Engineer: The target is an HTH marR-type domain-containing protein.

Target sequence: MAEQEVPLAEDVATEQDYERFARYRIAENGGDPEAFGLSYNVLHLAYMMITDYEALVHREQGWTMPGFRLMFKLWILGPTQPARLADLSGTTRSAMSNLINTLERAGLVERTRDDQDRRVVFVALTEEGRTAVSGVFPRQNGREARWFEVLDSGERAHMVELIRRVVAARPD

Starting minibinder: MSKEQRAFDEMFAVFYAAMERLREMEENGNDDEDEGNAIIDDAKAEMFAIASKYVDDVTEEMIDRSWNQSLLYV

Backbone model:
């Protein structure tokens, strides 16, 4: 009795208290509290990082996160076909075309046709787009590094390996 | 739930339904560009109408931004 560790709803004050209580209730209902804990924490971290990057890096430029990520891919890959950008971004060709249109209207990207096959279209950063992305990159990468400073290099490498394995297996 | 949260939830539902239709098109081998554009344009028009019920001076740029930001969540 003195060592009973049943969490109570009225004692939930922090996010960690909530997770512990939720895991208890999930076990009571025949669920999988470990799966909940993994899912809850991964999603929470992702949301916090997205909010951080948008507030501290992207908003000053007037960009959305998907807009930034598209331009970053072009900065890394150079001129790229829209279908390939859609595939790499996990989105539809129509949604990618619409996002490209937004950036093209802003003067940050442009579409060009291949001289040898006019059906082939490439998307590339304009000079303004390239300058904007390269100028933002140190702040973006700096925030990325800060989020993981609490982990040592072995922990960071292991975390990346585990996450990639889950992503590759993705359930249907 | 606040007015703003209700507007956001309604707009996101329209966006999500449009994205599901676009994904179904691709899964079925339908690459009709005009149909895809129409789905997006219709969704944005509906989002504009929803936003206009809660906010004065809604612009197409605001709706474009909302659409693009929502891509993060699908």
């Amino acid at each position: 009795m003195a060592e009973q560790e049943v969490p109570l709803a009225e004692d939930v004050a922090t996010e960690q208290d909530y997770e512990r209580f939720a895991r208890y209730r999930i076990a009571e209902n025949g669920g999988d509290p470990e799966a909940f804990g993994l899912s809850y924490n991964v999603l929470h971290l992702a949301y916090m990082m997205i909010t951080d990057y948008e507030a501290l890096v992207h908003r000053e430029q007037g960009w959305t996160m998907p807009g930034f990520r598209l331009m970053f891919k072009l900065w890394i890959l150079g001129p790229t076909q829209p279908a390939r950008l859609a595939d790499l971004s996990g989105t539809t060709r129509s949604a990618m075309s619409n996002l490209i249109n937004t950036l093209e209207r802003a003067g940050l990207v442009e579409r060009t046709r291949d001289d040898q096959d006019r059906r082939v279209v490439f998307v590339a950063l304009t000079e303004e787009g390239r300058t904007a992305v390269s100028g933002v990159f140190p702040r973006q990468n700096g925030r990325e590094a800060r989020w993981f400073e609490v982990l040592d290099s072995g922990e960071r490498a292991h975390m990346v390996e585990l996450i990639r394995r889950v992503v590759a297996a993705r359930p249907d | 739930m606040s007015k703003e949260q209700r507007a956001f939830d309604e707009m996101f539902a329209v966006f999500y339904a449009a994205m599901e239709r676009l994904r179904e098109m691709e899964e079925n081998g339908n690459d009709d560009e005009d149909e895809g554009n129409a789905i997006i344009d219709d969704a944005k028009a509906e989002m504009f109408a929803i936003a206009s019920k809660y906010v004065d001076d809604v612009t197409e740029e605001m709706i474009d931004r909302s659409w693009n930001q929502s891509l993060l969540y699908v």

Analyst: Every structure and change in binding discussed here is computed, not measured.

Engineer: Does the binder mutant Met19Tyr/Lys44Met/Phe48Lys gain or lose affinity compared with the start?

Analyst: It gains predicted affinity and becomes the current lead. In the binder's first helix, Met19 touches target Ala95, whereas Tyr19 also reaches Thr92 and hydrogen-bonds to its backbone. In the second, Met44 gives up lysine's bond to target Asn98, and position 48 stays clear of the interface. Binder Asp64 gains bonds to target Asn98 and Thr102. The ring's broader coverage may help, but no mutation is isolated.

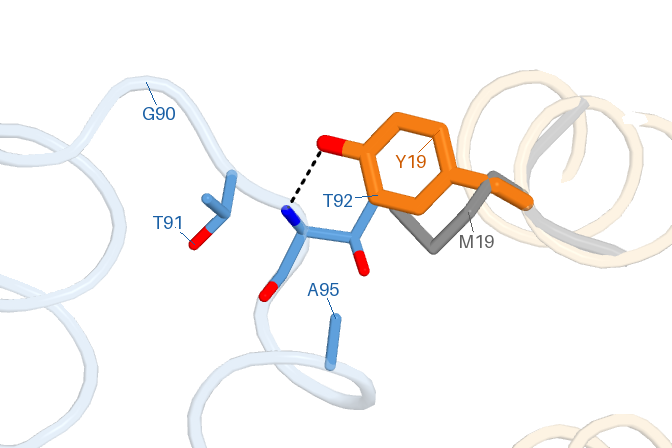
Met19Tyr near target Thr92 and Ala95, with the old side chain gray, the new one orange and target residues blue. Here and below, any dashes link polar atoms that lie close in one sampled model; the text goes by what most predictions agree on, which may be fewer bonds.

Engineer: Does Gln69Tyr/Leu72Ala, in the binder's third helix, tighten or loosen the complex?

Analyst: It loosens the modelled complex. Tyr69 rests against target Glu54 but loses glutamine's hydrogen bond to it and the contact with Thr64. Leu72 covers the target's nonpolar Ile50, Met65 and Pro66, while the short alanine reaches only Pro66. Either loss could matter, and neither mutation is kept.

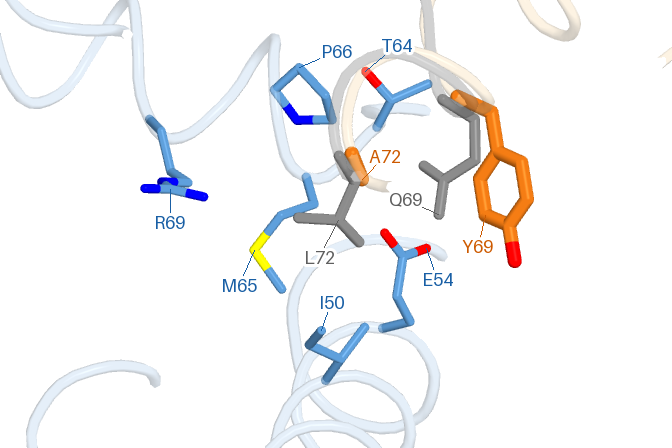
Gln69Tyr/Leu72Ala with target Ile50, Glu54, Thr64, Met65 and Pro66.

Engineer: Before I order Tyr19Arg/Glu26Gln/Leu71Phe, does it hurt binding?

Analyst: Yes, predicted binding suffers badly, with no reliable docking arrangement. In the current lead, Tyr19 lies on target Thr92 and Ala95, Glu26 meets Thr92 and Arg93, and Leu71 sits against Pro66 and Leu99. Adding positive charge and removing an acid near Arg93 could be unfavorable, and phenylalanine might crowd its site, but these are guesses.

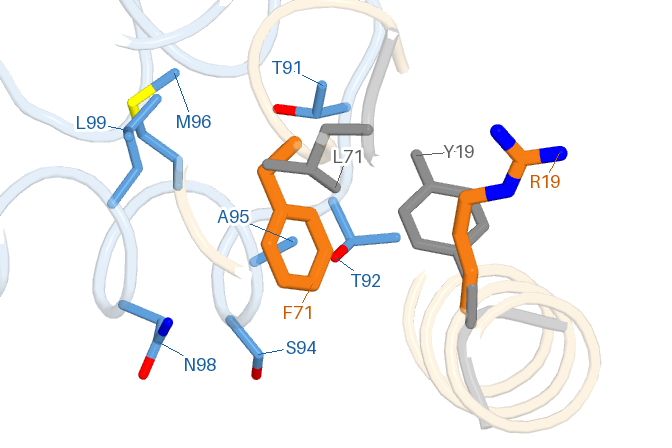
Tyr19Arg and Leu71Phe overlaid on the earlier pose, near target Thr92, Ala95 and Leu99.

Engineer: Does Tyr19Asn/Asp64Glu/Leu71Asn compromise binding relative to the current lead?

Analyst: Yes, severely in the prediction, and again the binder's placement is uncertain. Two large side chains that cover nonpolar target surface become small and polar. Glu64 keeps its charge, but its extra carbon might misalign the bonds aspartate makes to target Asn98, Thr102 and Arg105.

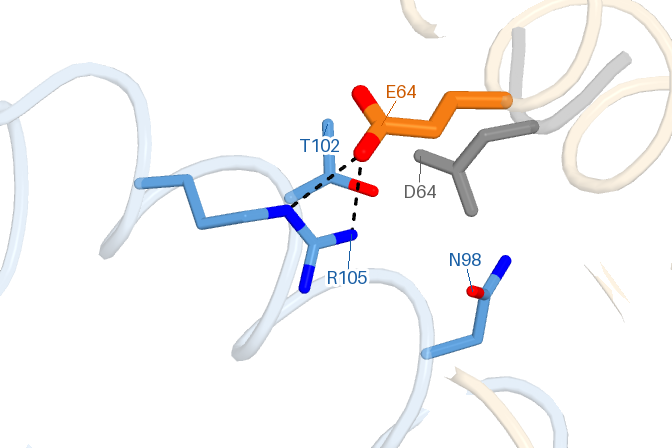
Asp64Glu beside target Asn98, Thr102 and Arg105.

Engineer: Is Arg65Tyr/Gln69Arg harmful or helpful to the complex?

Analyst: Helpful, as computed, so this becomes the current lead. Tyr65 gives up arginine's hydrogen bond to the backbone of target Gly62 but still leans on Thr64. Binder Arg69 also keeps its Thr64 contact, and replaces glutamine's hydrogen bond to target Glu54 with a salt bridge. That pairing of opposite charges is a plausible source of the gain, though tyrosine may contribute.

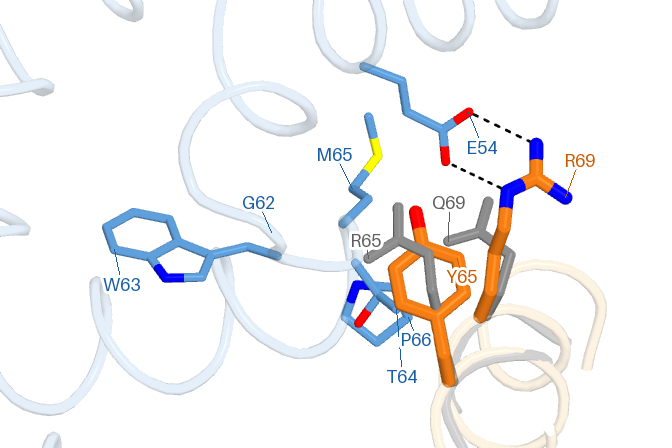
Arg65Tyr/Gln69Arg with target Glu54, Gly62 and Thr64.

Engineer: Does Ser2Thr/Ile39Val/Leu72Ala bind the target less or more avidly?

Analyst: About equally, by prediction, so the current lead stays. Binder positions 2 and 39 make no lasting contact before or after. Ala72 again loses target Ile50 and Met65, but binder Tyr73 now settles against Tyr47 and Ile50, perhaps compensating. Leucine is therefore not indispensable here. Tyr19's bond to the target Thr92 backbone also disappears, with no net cost.

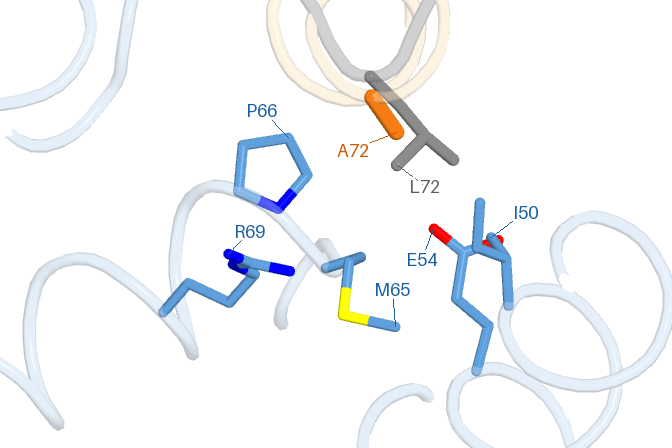
Leu72Ala facing target Ile50, Met65 and Pro66.

Engineer: Does Glu26Gln/Ile40Ser gain or lose affinity?

Analyst: It loses a great deal of predicted affinity. Gln26 still bonds to the backbone of target Arg93, but a neutral amide cannot make the salt bridge Glu26 has with that side chain. In the second helix, Ile40 rests on target Ser94 and Asn98, whereas the small serine only grazes Asn98. Binder Asp64 and Asn68 also lose their bonds to Asn98, so isoleucine may help seat that whole group.

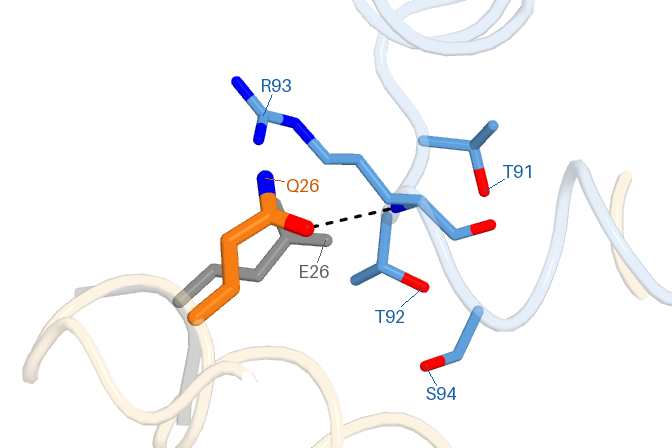
Glu26Gln beside target Thr92, Arg93 and Ser94.

Engineer: In the model, does Glu26Ser/Arg69Gly tighten or loosen the complex?

Analyst: It loosens it. Ser26 falls out of contact with the target, and Gly69, lacking a side chain, loses target Glu54 and only brushes Thr64 and Pro66. Two salt bridges go at once, and glycine may also weaken the helix. Binder Asp31 pairs with target Arg93 instead, which apparently does not make up the difference.

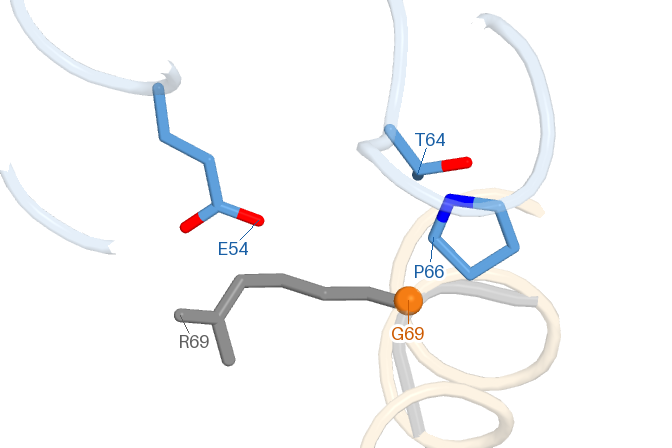
Arg69Gly near target Glu54, Thr64 and Pro66.

Engineer: Before Glu26Tyr/Asp64Gln goes on the order sheet, does it hurt binding?

Analyst: Yes, the predicted loss is large. Tyr26 finds a hydrogen bond to target Asp87 and stays on Thr92, but lets go of Arg93. Gln64 keeps a bond to target Asn98 while losing Thr102 and the salt bridge with Arg105. Both binder acids face target arginines, so neutralizing them together probably costs more than the new bond returns.

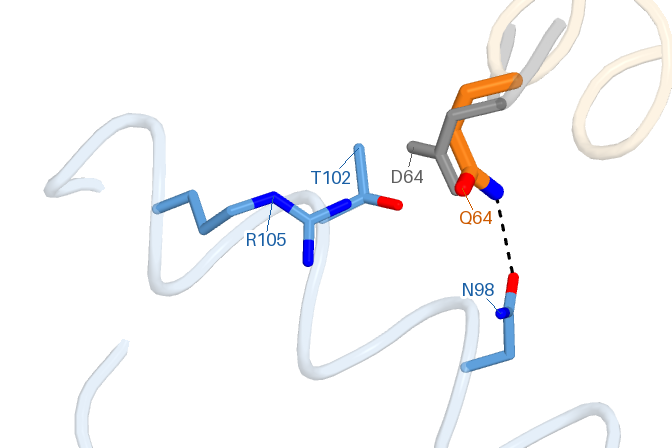
Asp64Gln with target Asn98, Thr102 and Arg105.

Engineer: Does Gly36Ser/Asp64Asn compromise binding?

Analyst: Yes, it does in the prediction. Binder position 36 only skims target Ser94 with either residue. Asn64 has nearly aspartate's shape and preserves the hydrogen bonds to target Asn98 and Thr102, but loses the Arg105 salt bridge. That suggests the charge itself matters, although binder Leu22 and Ile40 also shed contacts and serine cannot be ruled out.

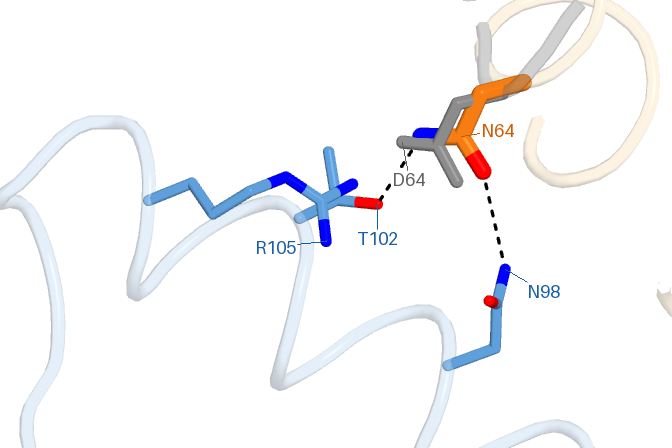
Asp64Asn with target Asn98, Thr102 and Arg105.

Engineer: Is Trp67Arg/Asn68Met harmful or helpful?

Analyst: Very harmful, as modelled, leaving no trustworthy bound arrangement. In the current lead, Asn68 bonds to target Asn98 and Thr102 while resting on Leu99, and methionine cannot replace that amide's hydrogen bonding. Trp67 hardly reaches the target, so its replacement might act through the binder's own fold, or by putting positive charge near target Arg105.

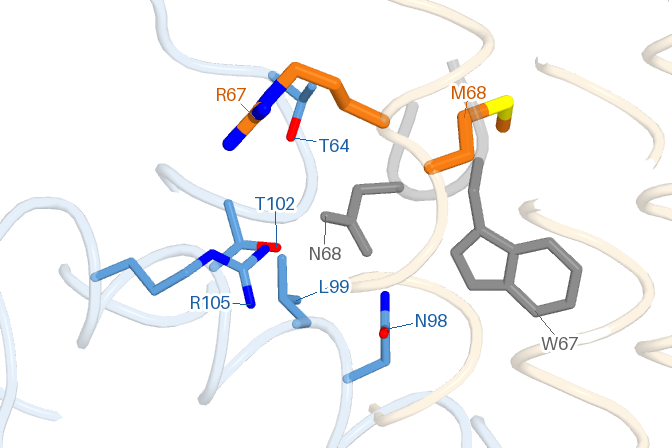
Trp67Arg/Asn68Met overlaid on the earlier pose, near target Asn98, Leu99, Thr102 and Arg105.

Engineer: Does Tyr65Asp/Asn68Asp bind less or more avidly than the current lead?

Analyst: Far less avidly, by prediction. Asp65 retains little of tyrosine's contact with target Thr64. Asp68 touches target Thr64 and Leu99 but loses the bonds to Asn98 and Thr102, as does binder Asp64. Unlike asparagine, charged aspartate cannot donate a side-chain hydrogen bond, and three acids clustered on one helix may repel each other.

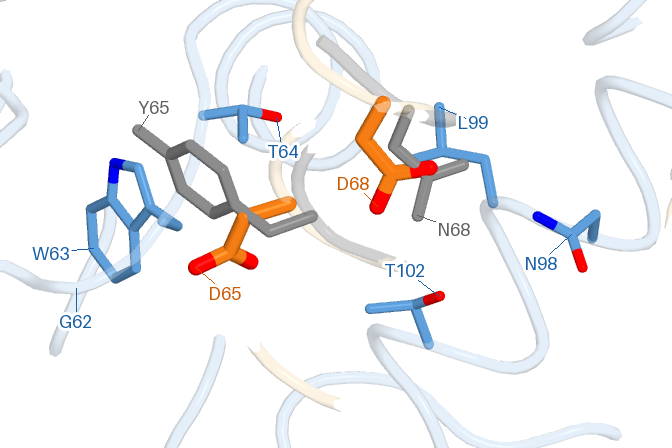
Tyr65Asp/Asn68Asp with target Thr64, Asn98, Leu99 and Thr102.

Engineer: Does Asn30Pro/Leu71Ile gain or lose affinity?

Analyst: Neither; predicted affinity is roughly conserved, and the current lead stands. Pro30, in a binder loop, drops a marginal contact with target Arg93. Ile71 keeps target Pro66 but loses Leu99, while Glu26 gains bonds to target Ser94. A similarly sized hydrophobic side chain seems acceptable at 71.

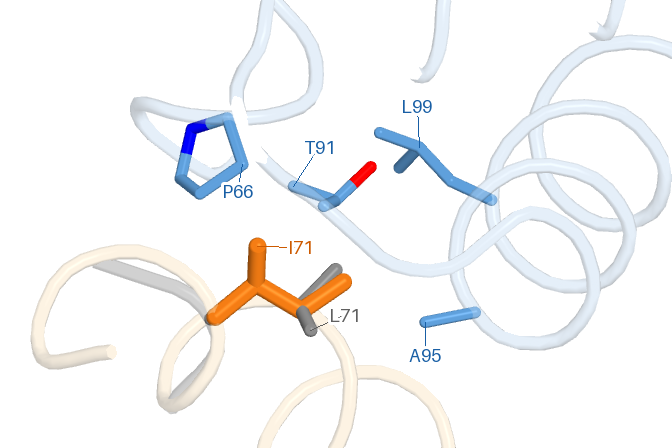
Leu71Ile near target Pro66 and Leu99.

Engineer: Does Tyr19Phe/Asn37Arg tighten or loosen the complex?

Analyst: It tightens the modelled complex and becomes the current lead. Without the hydroxyl, Phe19 loses the hydrogen bonds Tyr19 has by now with target Thr91 and the Thr92 backbone, yet still covers Thr92 and Ala95. The ring thus seems to be the useful part. In the second helix, Asn37 makes no lasting contact, while the longer arginine reaches target Asn98 and bonds to it. Either mutation could supply the gain.

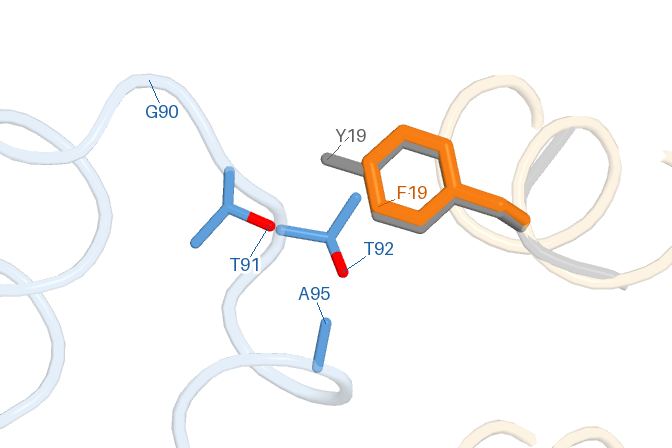
Tyr19Phe beside target Thr91, Thr92 and Ala95.

Engineer: Before I order Glu26Tyr/Asn68Trp, does it hurt binding?

Analyst: Yes, predicted binding suffers heavily, and no dependable complex emerges. The mutant removes Glu26, which holds target Thr92 and Arg93, and puts a bulky ring where a small amide bridges target Asn98 and Thr102. Tyr26 still allows docking in the earlier mutant with Gln64, so crowding by tryptophan is a reasonable suspect.

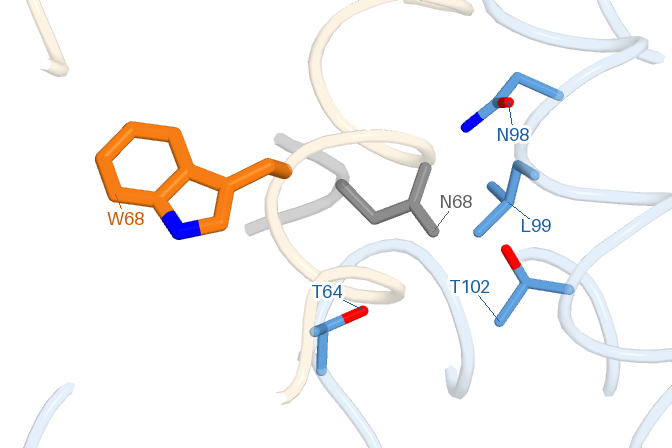
Asn68Trp overlaid on the earlier pose, among target Thr64, Asn98, Leu99 and Thr102.

Engineer: Does Arg37Asn/Arg69Gln compromise binding relative to the current lead?

Analyst: Yes, the prediction is weaker, so both arginines stay. Asn37 no longer reaches target Asn98. Gln69 keeps target Thr64 and bonds to Glu54 and the Met65 backbone, but the salt bridge is gone. Undoing both mutations together suggests that at least one arginine contributes, without showing which.

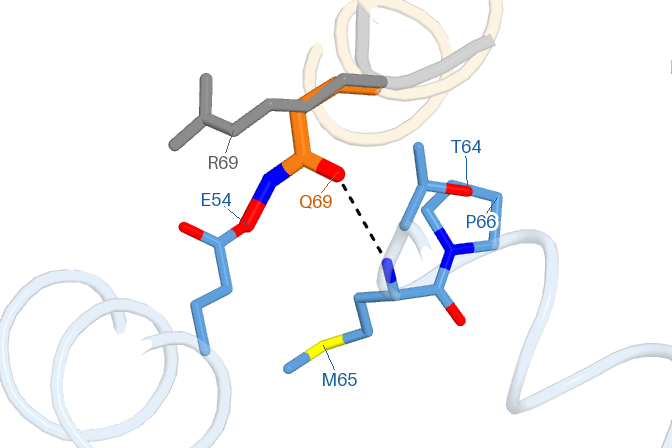
Arg69Gln with target Glu54, Thr64 and Met65.

Engineer: Which design is best overall?

Analyst: The current lead, which is predicted to bind far better than the start, with a confidently modelled interface. It carries Met19Phe/Asn37Arg/Lys44Met/Phe48Lys/Arg65Tyr/Gln69Arg.

Final sequence: MSKEQRAFDEMFAVFYAAFERLREMEENGNDDEDEGRAIIDDAMAEMKAIASKYVDDVTEEMIDYSWNRSLLYV

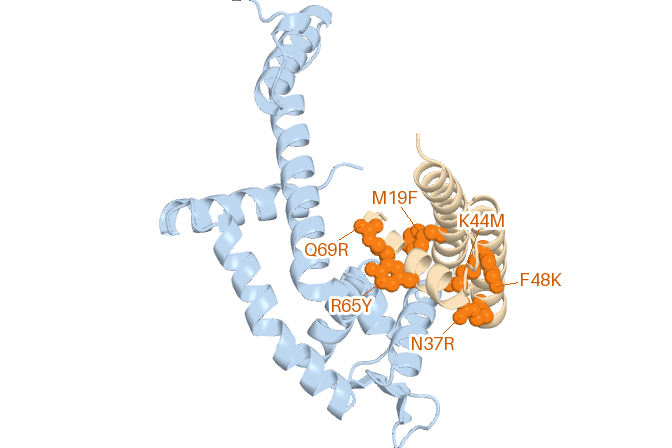
The whole final complex, with the target pale blue, the binder pale orange and side chains that differ from the start as orange spheres.

Engineer: What does this target want from a binder?

Analyst: The predictions favor a polar network around target Asn98, Thr102 and Arg105, supplied by a short acid at binder position 64, a small neutral amide at 68 and the long reach of Arg37. They also favor Glu26 beside target Arg93, although that salt bridge is absent from the final model, and binder Arg69 opposite target Glu54.

Around these, they favor hydrophobic contact: a ring at binder position 19 over target Thr92 and Ala95, Leu22 and Ile40 against Ser94, Tyr65 on Thr64, and leucine or isoleucine at 71 on Pro66. Leu72 covers target Ile50 and Met65, but can be shortened in at least one setting.

They disfavor neutralizing binder positions 26 or 64, replacing Asn68 with an acid or a larger side chain, and putting small polar residues at 19, 40 or 71. Because every mutant combines changes, each preference remains an inference.